Target, the outer-membrane lipoprotein LolB from Uliginosibacterium: MKRFLLALITLLLTACANTPPAPQEIPPRPVRDSVQKFALSGRVAIDQGKSANNVRIMWEHNRDSDSLGFASPLGNMLAELQSSPKGARWISADGELYEARTADRLMTRFTDTPVPLDALSQWVLGRLSAQASEIRRDAQGRLLDALDQGWAVRITGYESEQANALPRTLEVEQPGLRLKLVIEEWFI

Starting design, a 93-residue minibinder: DEDRRERFFRRFQRLIRELERTFEAAFDNLFRRFFRELARIIEEARDDDEDDDDLEERLSDFFEKLDRQMERQFRWFAKKFRLRISRFLRENR

Here is the predicted structure of the unmutated complex.
């Protein structure tokens, strides 16, 4: 009896999930390789074994500069990371300032293996370095996973089925560190 | 046409209400945390029979911290609002 009830509930849940969603109005996206500027907002989950941290992120990327804001799940500002050719700054909510020549050097204060910011800015667009290997793509030619710059990179969702659709879910991983980015909004 | 204008303003109102809700939730949470801390400072000062000059210094430091966090929180929302409104205008021309 319990097995029949669980099966019935599962079937009802899948039947509801099979209802076509309302059409998503995703605007036509530019050619993937032509994107040089973007902003995005979403959530980042960082898993380092015994600890897991979740923050909201707002990221503005211009060709050679980045501004990343981090907030609690409730939207309270935690910190900001700014990076440009002139250097990098980390500014906490209470105004403590840390500086370094690059964002990656700055982040070594917090982790031994920071995610490379320049690489991450390409991975969120579904792009890889020329040195990437073990590349899998879907039928549309879009990135599914690869090894790049010492990281396992995986895109498990795109905002639509279009060939130039932008990623919605990105995972990057090294031994002892997994980062999951869920992109809720793109600003192109 | 009139139908397009009306759809535009309904969509804009929904956007503004969503932005207002996120703003209110974040500031309510921020103020609850700060008022709990303020109450703790006052209780400790009375329990420890704290000197007036020491208490005034602690209160000054507390309100300076609040001011800085408020300023950064406003900048976060100003950036978010700008991005959301700019995209809305591009998508609804």
């Amino acid at each position: 009896m319990k097995r029949f009830l669980l099966a019935l509930i599962t079937l009802l849940l899948t039947a509801c999930a099979n209802t076509p969603p309302a059409p998503q109005e995703i605007p036509p996206r530019p050619v993937r390789d032509s994107v040089q500027k973007f902003a995005l907002s979403g959530r980042v989950a960082i898993d380092q074994g015994k600890s897991a941290n979740n923050v909201r992120i707002m990221w503005e990327h211009n060709r050679d500069s980045d501004s990343l804001g981090f907030a609690s799940p409730l939207g309270n500002m935690l910190a900001e990371l700014q990076s440009s050719p002139k250097g990098a700054r980390w500014i906490s909510a209470d105004g403590e300032l840390y500086e370094a020549r690059t964002a990656d050097r700055l982040m070594t204060r917090f982790t031994d293996t920071p995610v490379p910011l320049d690489a991450l800015s390409q991975w969120v667009l579904g792009r890889l370095s020329a040195q990437a290997s073990e590349i899998r793509r879907d039928a549309q030619g879009r990135l599914l996973d690869a090894l790049d710059q010492g990281w396992a990179v995986r895109i498990t969702g795109y905002e639509s089925e279009q060939a130039n659709a932008l990623p919605r879910t990105l995972e990057v991983e090294q031994p002892g560190l997994r980062l999951k980015l869920v992109i809720e909004e793109w600003f192109i | 046409d009139e139908d397009r204008r009306e759809r535009f303003f309904r969509r804009f109102q929904r956007l503004i209400r969503e932005l207002e809700r996120t703003f209110e939730a974040a500031f309510d949470n921020l103020f609850r945390r700060f008022f709990r801390e303020l109450a703790r400072i006052i209780e400790e000062a009375r329990d420890d029979d704290e000197d007036d000059d020491d208490l005034e210094e602690r209160l000054s430091d507390f309100f300076e911290k609040l001011d800085r966090q408020m300023e950064r929180q406003f900048r976060w929302f100003a950036k978010k609002f700008r991005l959301r409104i700019s995209r809305f205008l591009r998508e609804n021309r």

The binder's first helix lay against a target loop spanning Leu74 to Met77. Its second helix ran from another loop, at Ala93 and Asp94, across the strands bearing Met58 and Glu60 to Glu185 and Phe187. All structures and effects described here were computed by comparing predicted interfaces, and none was measured.

## Mutant 1: R68Q/L83F/R87A

In the binder, Arg68 hydrogen-bonded to the backbone of target Asp94, and Leu83 rested on Ala39, Met58 and Phe187. Arg87 formed a salt bridge with Glu185, hydrogen-bonded to the Trp186 backbone and leaned on Phe187.

Under R68Q/L83F/R87A, predicted affinity fell steeply. The mutant could not be placed reliably on the target, so its contacts were unknown and no single swap could be blamed.

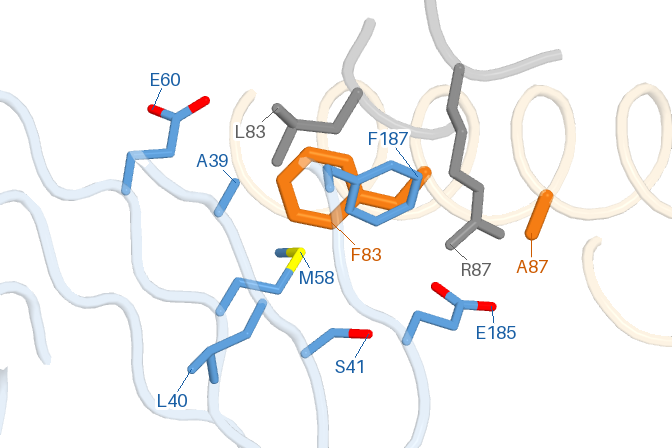
L83F and R87A near target Ala39, Met58, Glu185 and Phe187, with old side chains gray, new ones orange and target residues blue. These views use one predicted model apiece and draw its polar contacts as dashes; some don't hold up in repeat predictions, and the text doesn't count them.

## Mutant 2: A25I

Ala25, on the binder's first helix, had no lasting contact with the target.

The modelled interaction benefited from A25I, and this mutant became the incumbent, the design on which later swaps were made. Ile25 reached target Leu74, although binder Trp76 lost touch with Ile57. The larger side chain probably buried hydrophobic surface that alanine was too short to cover.

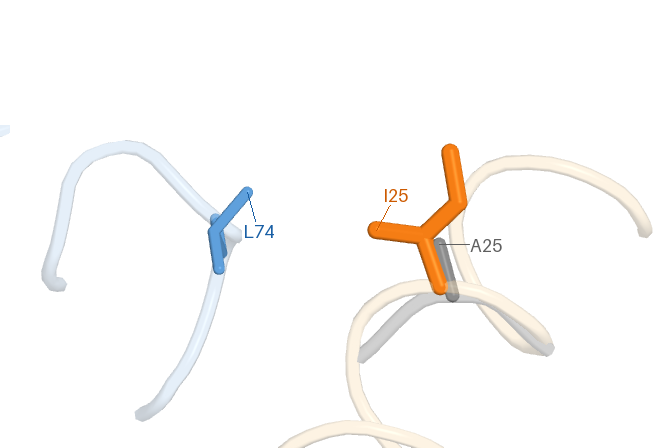
A25I beside target Leu74, with the old binder laid onto the new pose.

## Mutant 3: R87H

Binder Arg87 still engaged target Glu185, the Trp186 backbone and Phe187.

R87H was predicted to disfavor binding. Histidine kept the packing on Phe187 but neither polar contact. Shorter and mostly uncharged, it probably could not stand in for arginine's long, positive side chain.

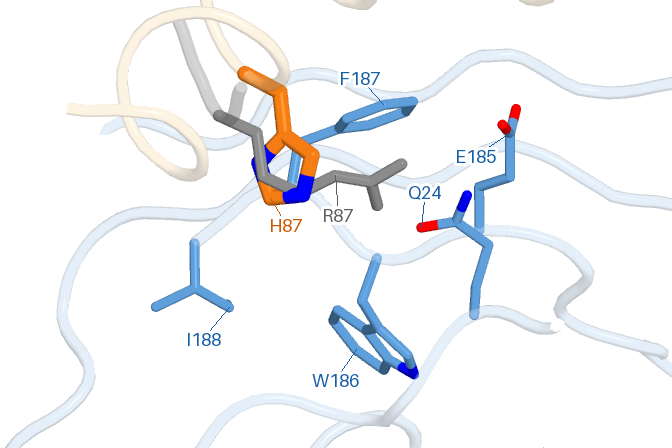
R87H near target Glu185, Trp186 and Phe187.

## Mutant 4: Q69N/Q73T/F77H

Binder Gln69 touched target Ala93 and hydrogen-bonded to Asp94. Gln73 lay against Asn76 and bonded to the backbones of Gly75 and Met77, while Phe77 only grazed Gly75.

Predicted recognition of the target was better, and all three swaps joined A25I in the incumbent. Asn69 preserved its predecessor's contacts. Thr73 kept those with Asn76 and Met77, and His77 now supplied a hydrogen bond to the Gly75 backbone, which a phenylalanine side chain cannot do.

Elsewhere, binder Arg72 gained packing on Met77, Trp76 reached Arg56, and Lys80 paired with Glu185. Smaller side chains may have let the helix settle more snugly, but the credit belonged to the set.

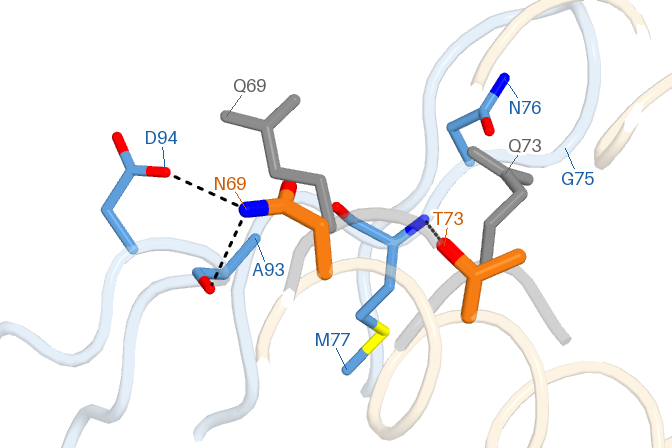
Q73T and Q69N near target Gly75, Asn76, Met77, Ala93 and Asp94.

## Mutant 5: T73S

The binder's new Thr73 sat against target Asn76 and hydrogen-bonded to the Met77 backbone.

With T73S, the computed bond with the target was much weaker than in the incumbent. Serine merely brushed the loop, while binder Ala26 left Gly75 and Arg84 stopped packing on Glu185. Threonine's methyl group may have filled space and oriented the hydroxyl. Like the original glutamine, it offered more bulk than serine.

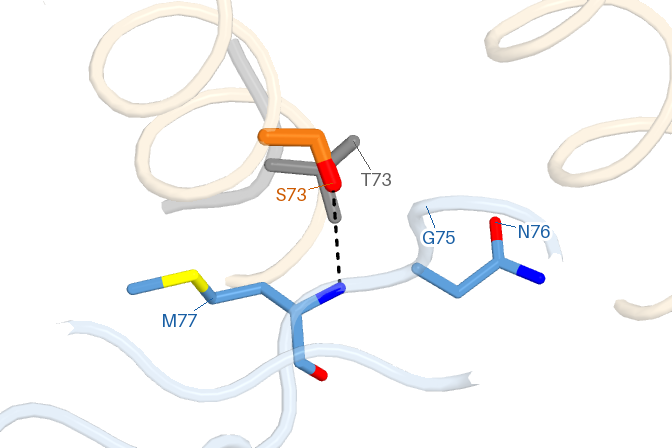
T73S beside target Gly75, Asn76 and Met77.

## Mutant 6: R14E

Arg14, on the binder's first helix, leaned on target Pro21.

In a word, the prediction for R14E was worse. Glu14 found no stable partner and the binder shifted. Its Leu83 picked up Glu60, but Ala26 lost Gly75 and Thr73 lost both Asn76 and Met77. The lost proline contact or the reversed charge may have caused the movement, though the contacts did not settle which.

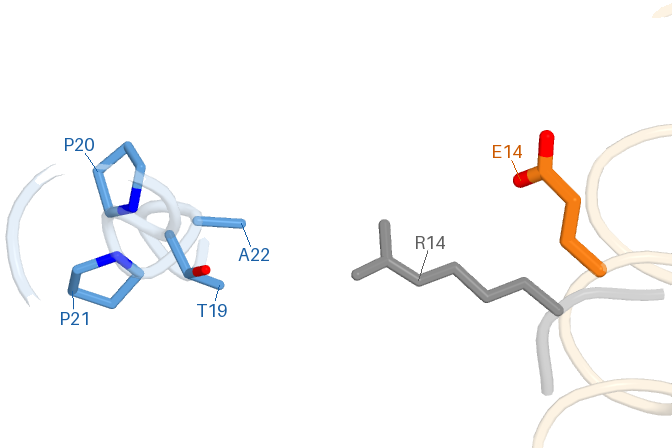
R14E near target Thr19, Pro20, Pro21 and Ala22.

## Mutant 7: R87E

This swap reversed the charge of binder Arg87, the partner of target Glu185, Trp186 and Phe187.

Under R87E, expected affinity moved downward. As with histidine, only the Phe187 packing survived. Binder Thr73 also left Asn76, and Lys79 lost its salt bridge to Glu80. Glutamate could repel Glu185, but the similar result with histidine suggested that losing arginine's polar contacts was enough to hurt.

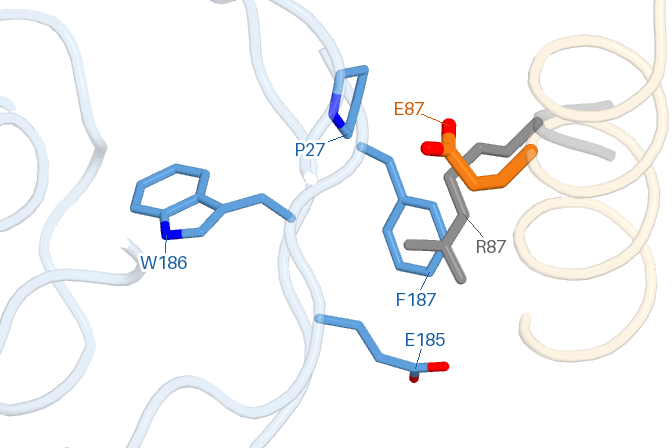
R87E near target Glu185, Trp186 and Phe187.

## Mutant 8: K65F

Binder Lys65 lay against target Asp94 and formed a salt bridge with it.

The predicted interaction suffered with K65F. Phe65 still touched Asp94, but the salt bridge was gone, as was the one between binder Lys79 and target Glu80. A nonpolar ring was probably a poor substitute for a positive charge beside a carboxylate.

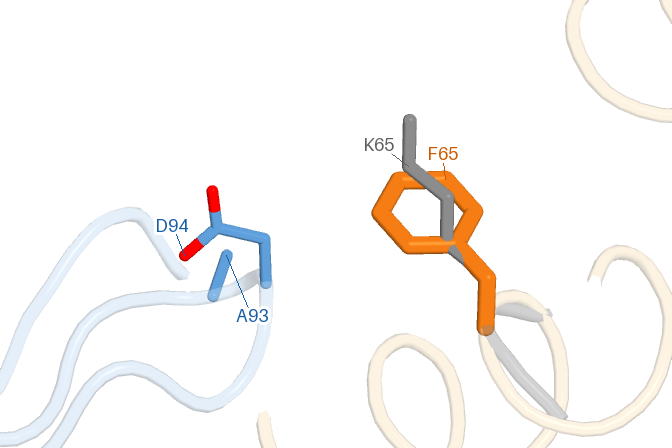
K65F near target Ala93 and Asp94, with the old binder laid onto the new pose.

## Mutant 9: N29F/R82Y/R87L

Binder Asn29 touched target Leu74, Arg82 paired with Glu60, and Arg87 held Glu185, Trp186 and Phe187.

Together these swaps strongly disfavored binding in the model. Phe29 stayed on Leu74, Tyr82 had no consistent contact, and Leu87 kept only Phe187. The pose moved, separating binder Lys79 from Ser67 and Glu80 and breaking Arg72's bond to the Ala93 backbone. Giving up both salt bridges was a plausible cause, though Phe29 could also have contributed.

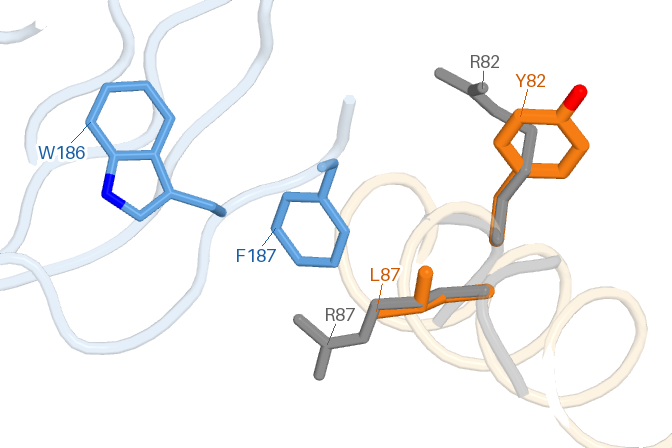
R87L and R82Y with target Trp186 and Phe187, the old binder laid onto the new pose.

## Mutant 10: L30K

Binder Leu30 made only glancing contact with target Asn76.

In the L30K mutant, predicted recognition was far poorer. Lys30 gained a hydrogen bond to Asn76, and Leu83 reached Glu60. However, binder Ala26 lost Gly75, Asn29 lost Leu74, and Arg68 lost its bond to the Asp94 backbone. Accommodating a charge here may have disturbed the seating of the first helix, at a cost the new hydrogen bond did not repay.

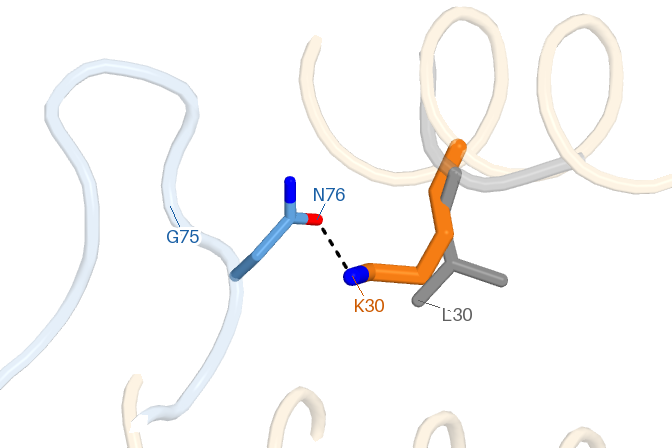
L30K near target Gly75 and Asn76, with the old binder laid onto the new pose.

## Mutant 11: R72D

Binder Arg72 packed against target Met77 and Ala93 and hydrogen-bonded to the Ala93 backbone.

With R72D, the bond with the target was expected to be far weaker than in the incumbent. No dependable pose emerged. Aspartate presumably lacked both the length to lie along these residues and the ability to donate a hydrogen bond to a backbone carbonyl.

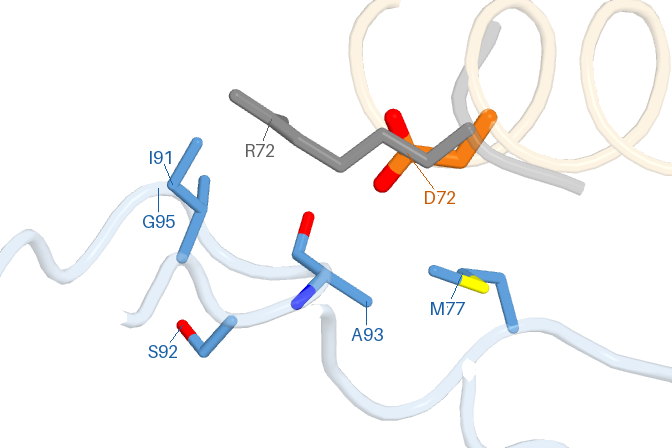
R72D near target Met77, Ile91, Ser92 and Ala93, with the mutant laid onto the earlier design's pose.

## Mutant 12: W76L

The binder's Trp76 spread over target Arg56, Met58, Gly69, Ala71 and Met77.

The computed verdict on W76L was much worse. Leucine reached only the two methionines. Binder Leu83 gained Glu60, but Arg72 lost its Ala93 hydrogen bond, Thr73 left Asn76, and Arg84 stopped packing on Glu185. The small target residues Gly69 and Ala71 seemed to leave a broad hollow that a flat ring could fill and leucine could not.

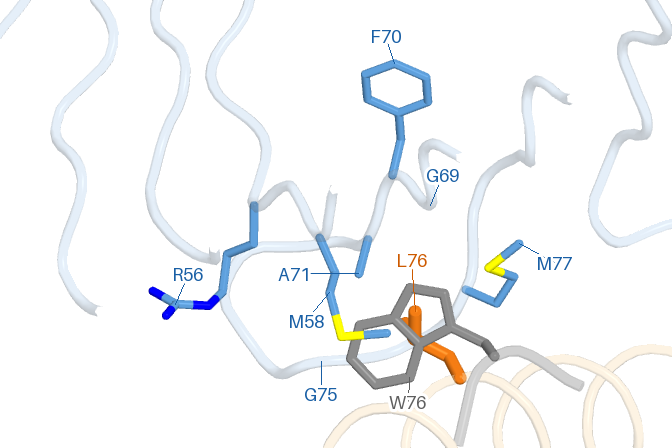
W76L near target Arg56, Met58, Gly69, Ala71 and Met77.

## Mutant 13: R14M/A26L/R84Q

Binder Arg14 touched target Pro21. Ala26 sat on Gly75, with its backbone hydrogen-bonded to Asn76. Arg84 lay across Glu185 and Phe187, forming a salt bridge with the former.

Under R14M/A26L/R84Q, modelled affinity dropped sharply. Met14 had no persistent contact, and Leu26 only skimmed Gly75. Gln84 kept Phe187 but replaced the salt bridge with a hydrogen bond. Binder Thr73, Lys79 and Leu83 also lost contacts, with Asn76, Glu80 and Met58 respectively. Crowding at position 26 and the missing charges were plausible causes that could not be separated.

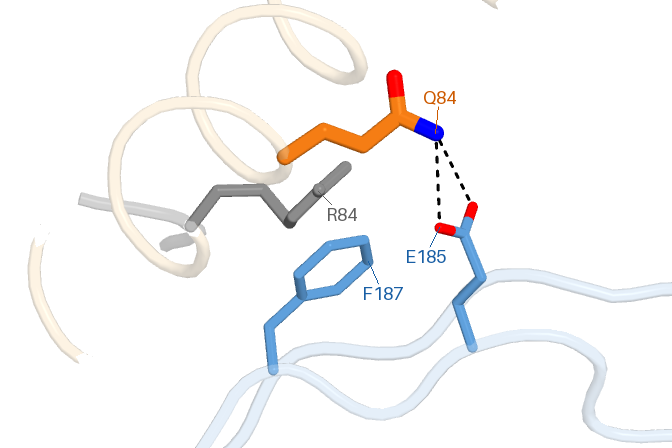
R84Q beside target Glu185 and Phe187.

## Mutant 14: N29A

Binder Asn29 rested against target Leu74, without the hydrogen bond to Asn76 it had made in the starting design.

The predicted interaction benefited from N29A, which was carried into the incumbent. Ala29 still packed on Leu74, and the backbone of binder Leu30 now bonded to Asn76, although Arg72 lost its Ala93 hydrogen bond and Thr73 its packing on Asn76. A small, helix-favoring residue probably suited the neighboring leucine better than a polar amide and allowed a closer approach.

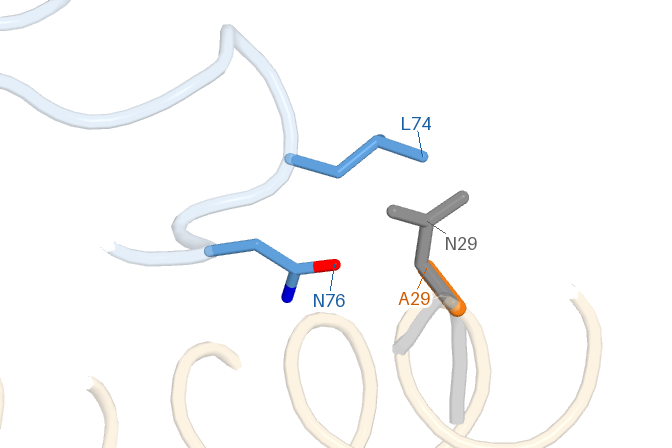
N29A near target Leu74 and Asn76, with the old binder laid onto the new pose.

## Mutant 15: W76F

In the new incumbent, binder Trp76 covered target Arg56, Ile57, Met58, Gly69, Phe70, Ala71 and Met77.

W76F disfavored binding in the prediction. Phenylalanine retained much of the patch but missed Arg56 and Phe70, and binder Leu30 lost its backbone bond to Asn76. The penalty was milder than leucine's, though against a different incumbent, consistent with a site that rewarded a wide aromatic surface.

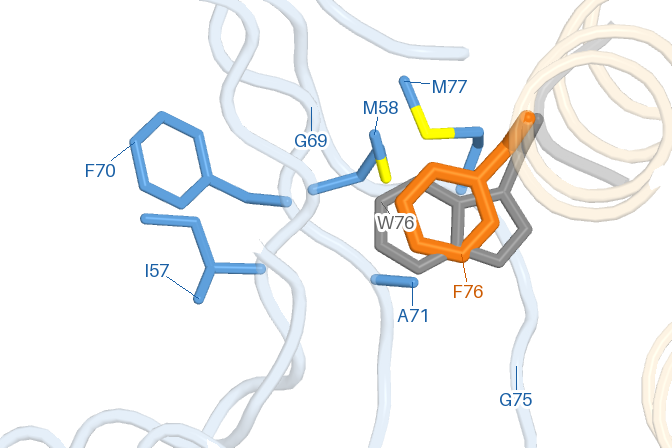
W76F near target Ile57, Met58, Gly69, Phe70, Ala71 and Met77.

## Mutant 16: A26G

Binder Ala26 placed its methyl group on target Gly75, while its backbone bonded to Asn76.

In the A26G mutant, computed recognition was poorer. Gly26 instead made a backbone-to-backbone hydrogen bond with Leu74. Binder Leu30 and Thr73 gained packing on Asn76, but Leu30's hydrogen bond to it disappeared. Glycine probably gave up a snug methyl contact and made the helix less stable.

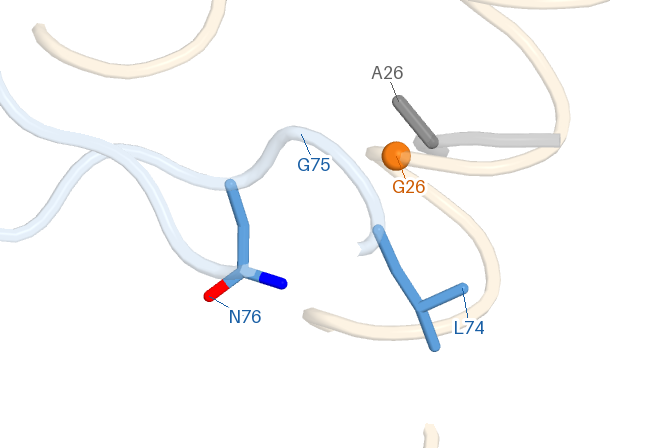
A26G beside target Leu74, Gly75 and Asn76.

## Mutant 17: R17E/A29I/R72G

Binder Arg17 lightly touched target Ala15 and Cys16, and Ala29 sat on Leu74. Arg72 lay along Met77, Ile91 and Ala93, now bonding to the Ser92 backbone.

The predicted bond with the target was much weaker than in the incumbent, and the binder's position was too uncertain to read contacts. Removing Arg72 was a likely contributor, given the result for R72D, but the other swaps were not tested alone.

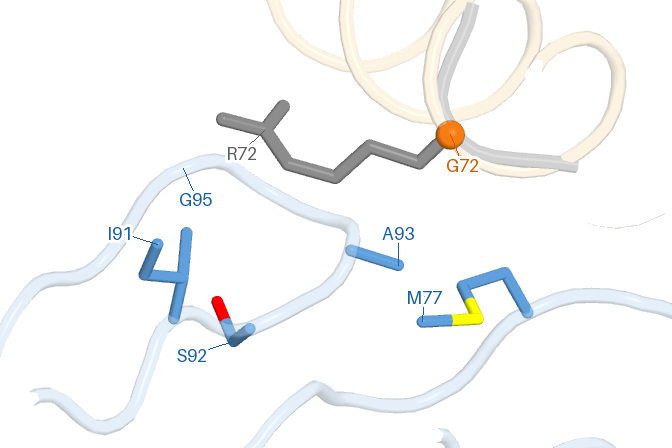
R72G near target Met77, Ile91, Ser92 and Ala93, with the mutant laid onto the earlier design's pose.

## The resulting design

The best design was mutant 14, carrying A25I/N29A/Q69N/Q73T/F77H. Its interface was modelled with confidence, and its predicted binding was far better than the starting design's.

Final sequence: DEDRRERFFRRFQRLIRELERTFEIAFDALFRRFFRELARIIEEARDDDEDDDDLEERLSDFFEKLDRNMERTFRWHAKKFRLRISRFLRENR

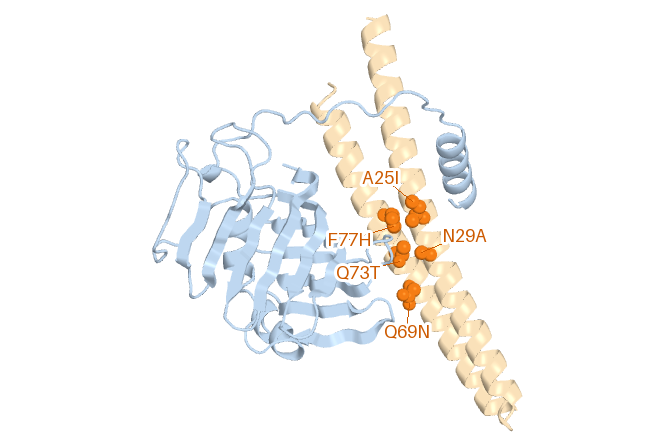
The whole final complex, with the target pale blue, the binder pale orange and side chains that differ from the start as orange spheres.

## What the predictions favored

On the binder's second helix, the predictions favored tryptophan at 76 to cover the patch around target Met58, Gly69 and Ala71, and arginine at 72 to reach Met77, Ile91 and Ala93. Threonine at 73 outperformed serine. Its companions, Asn69 and His77, hydrogen-bonded to target loops but were supported only as part of that set.

Positive side chains suited the target's acidic residues, with Arg87 at Glu185 and Lys65 at Asp94 backed by single swaps. Binder Lys79 and Arg82 also paired with Glu60, Arg84 with Glu185, and Leu83 covered Ala39, Met58 and Phe187, though none of these was tested alone.

On the first helix, the target's Leu74 and Gly75 called for closely fitted nonpolar residues: isoleucine at binder position 25 and alanine at 26 and 29. The predictions argued against lysine at 30, glycine at 26, acidic residues at 14, 72 or 87, smaller side chains at 76, and trading salt bridges for hydrophobic bulk.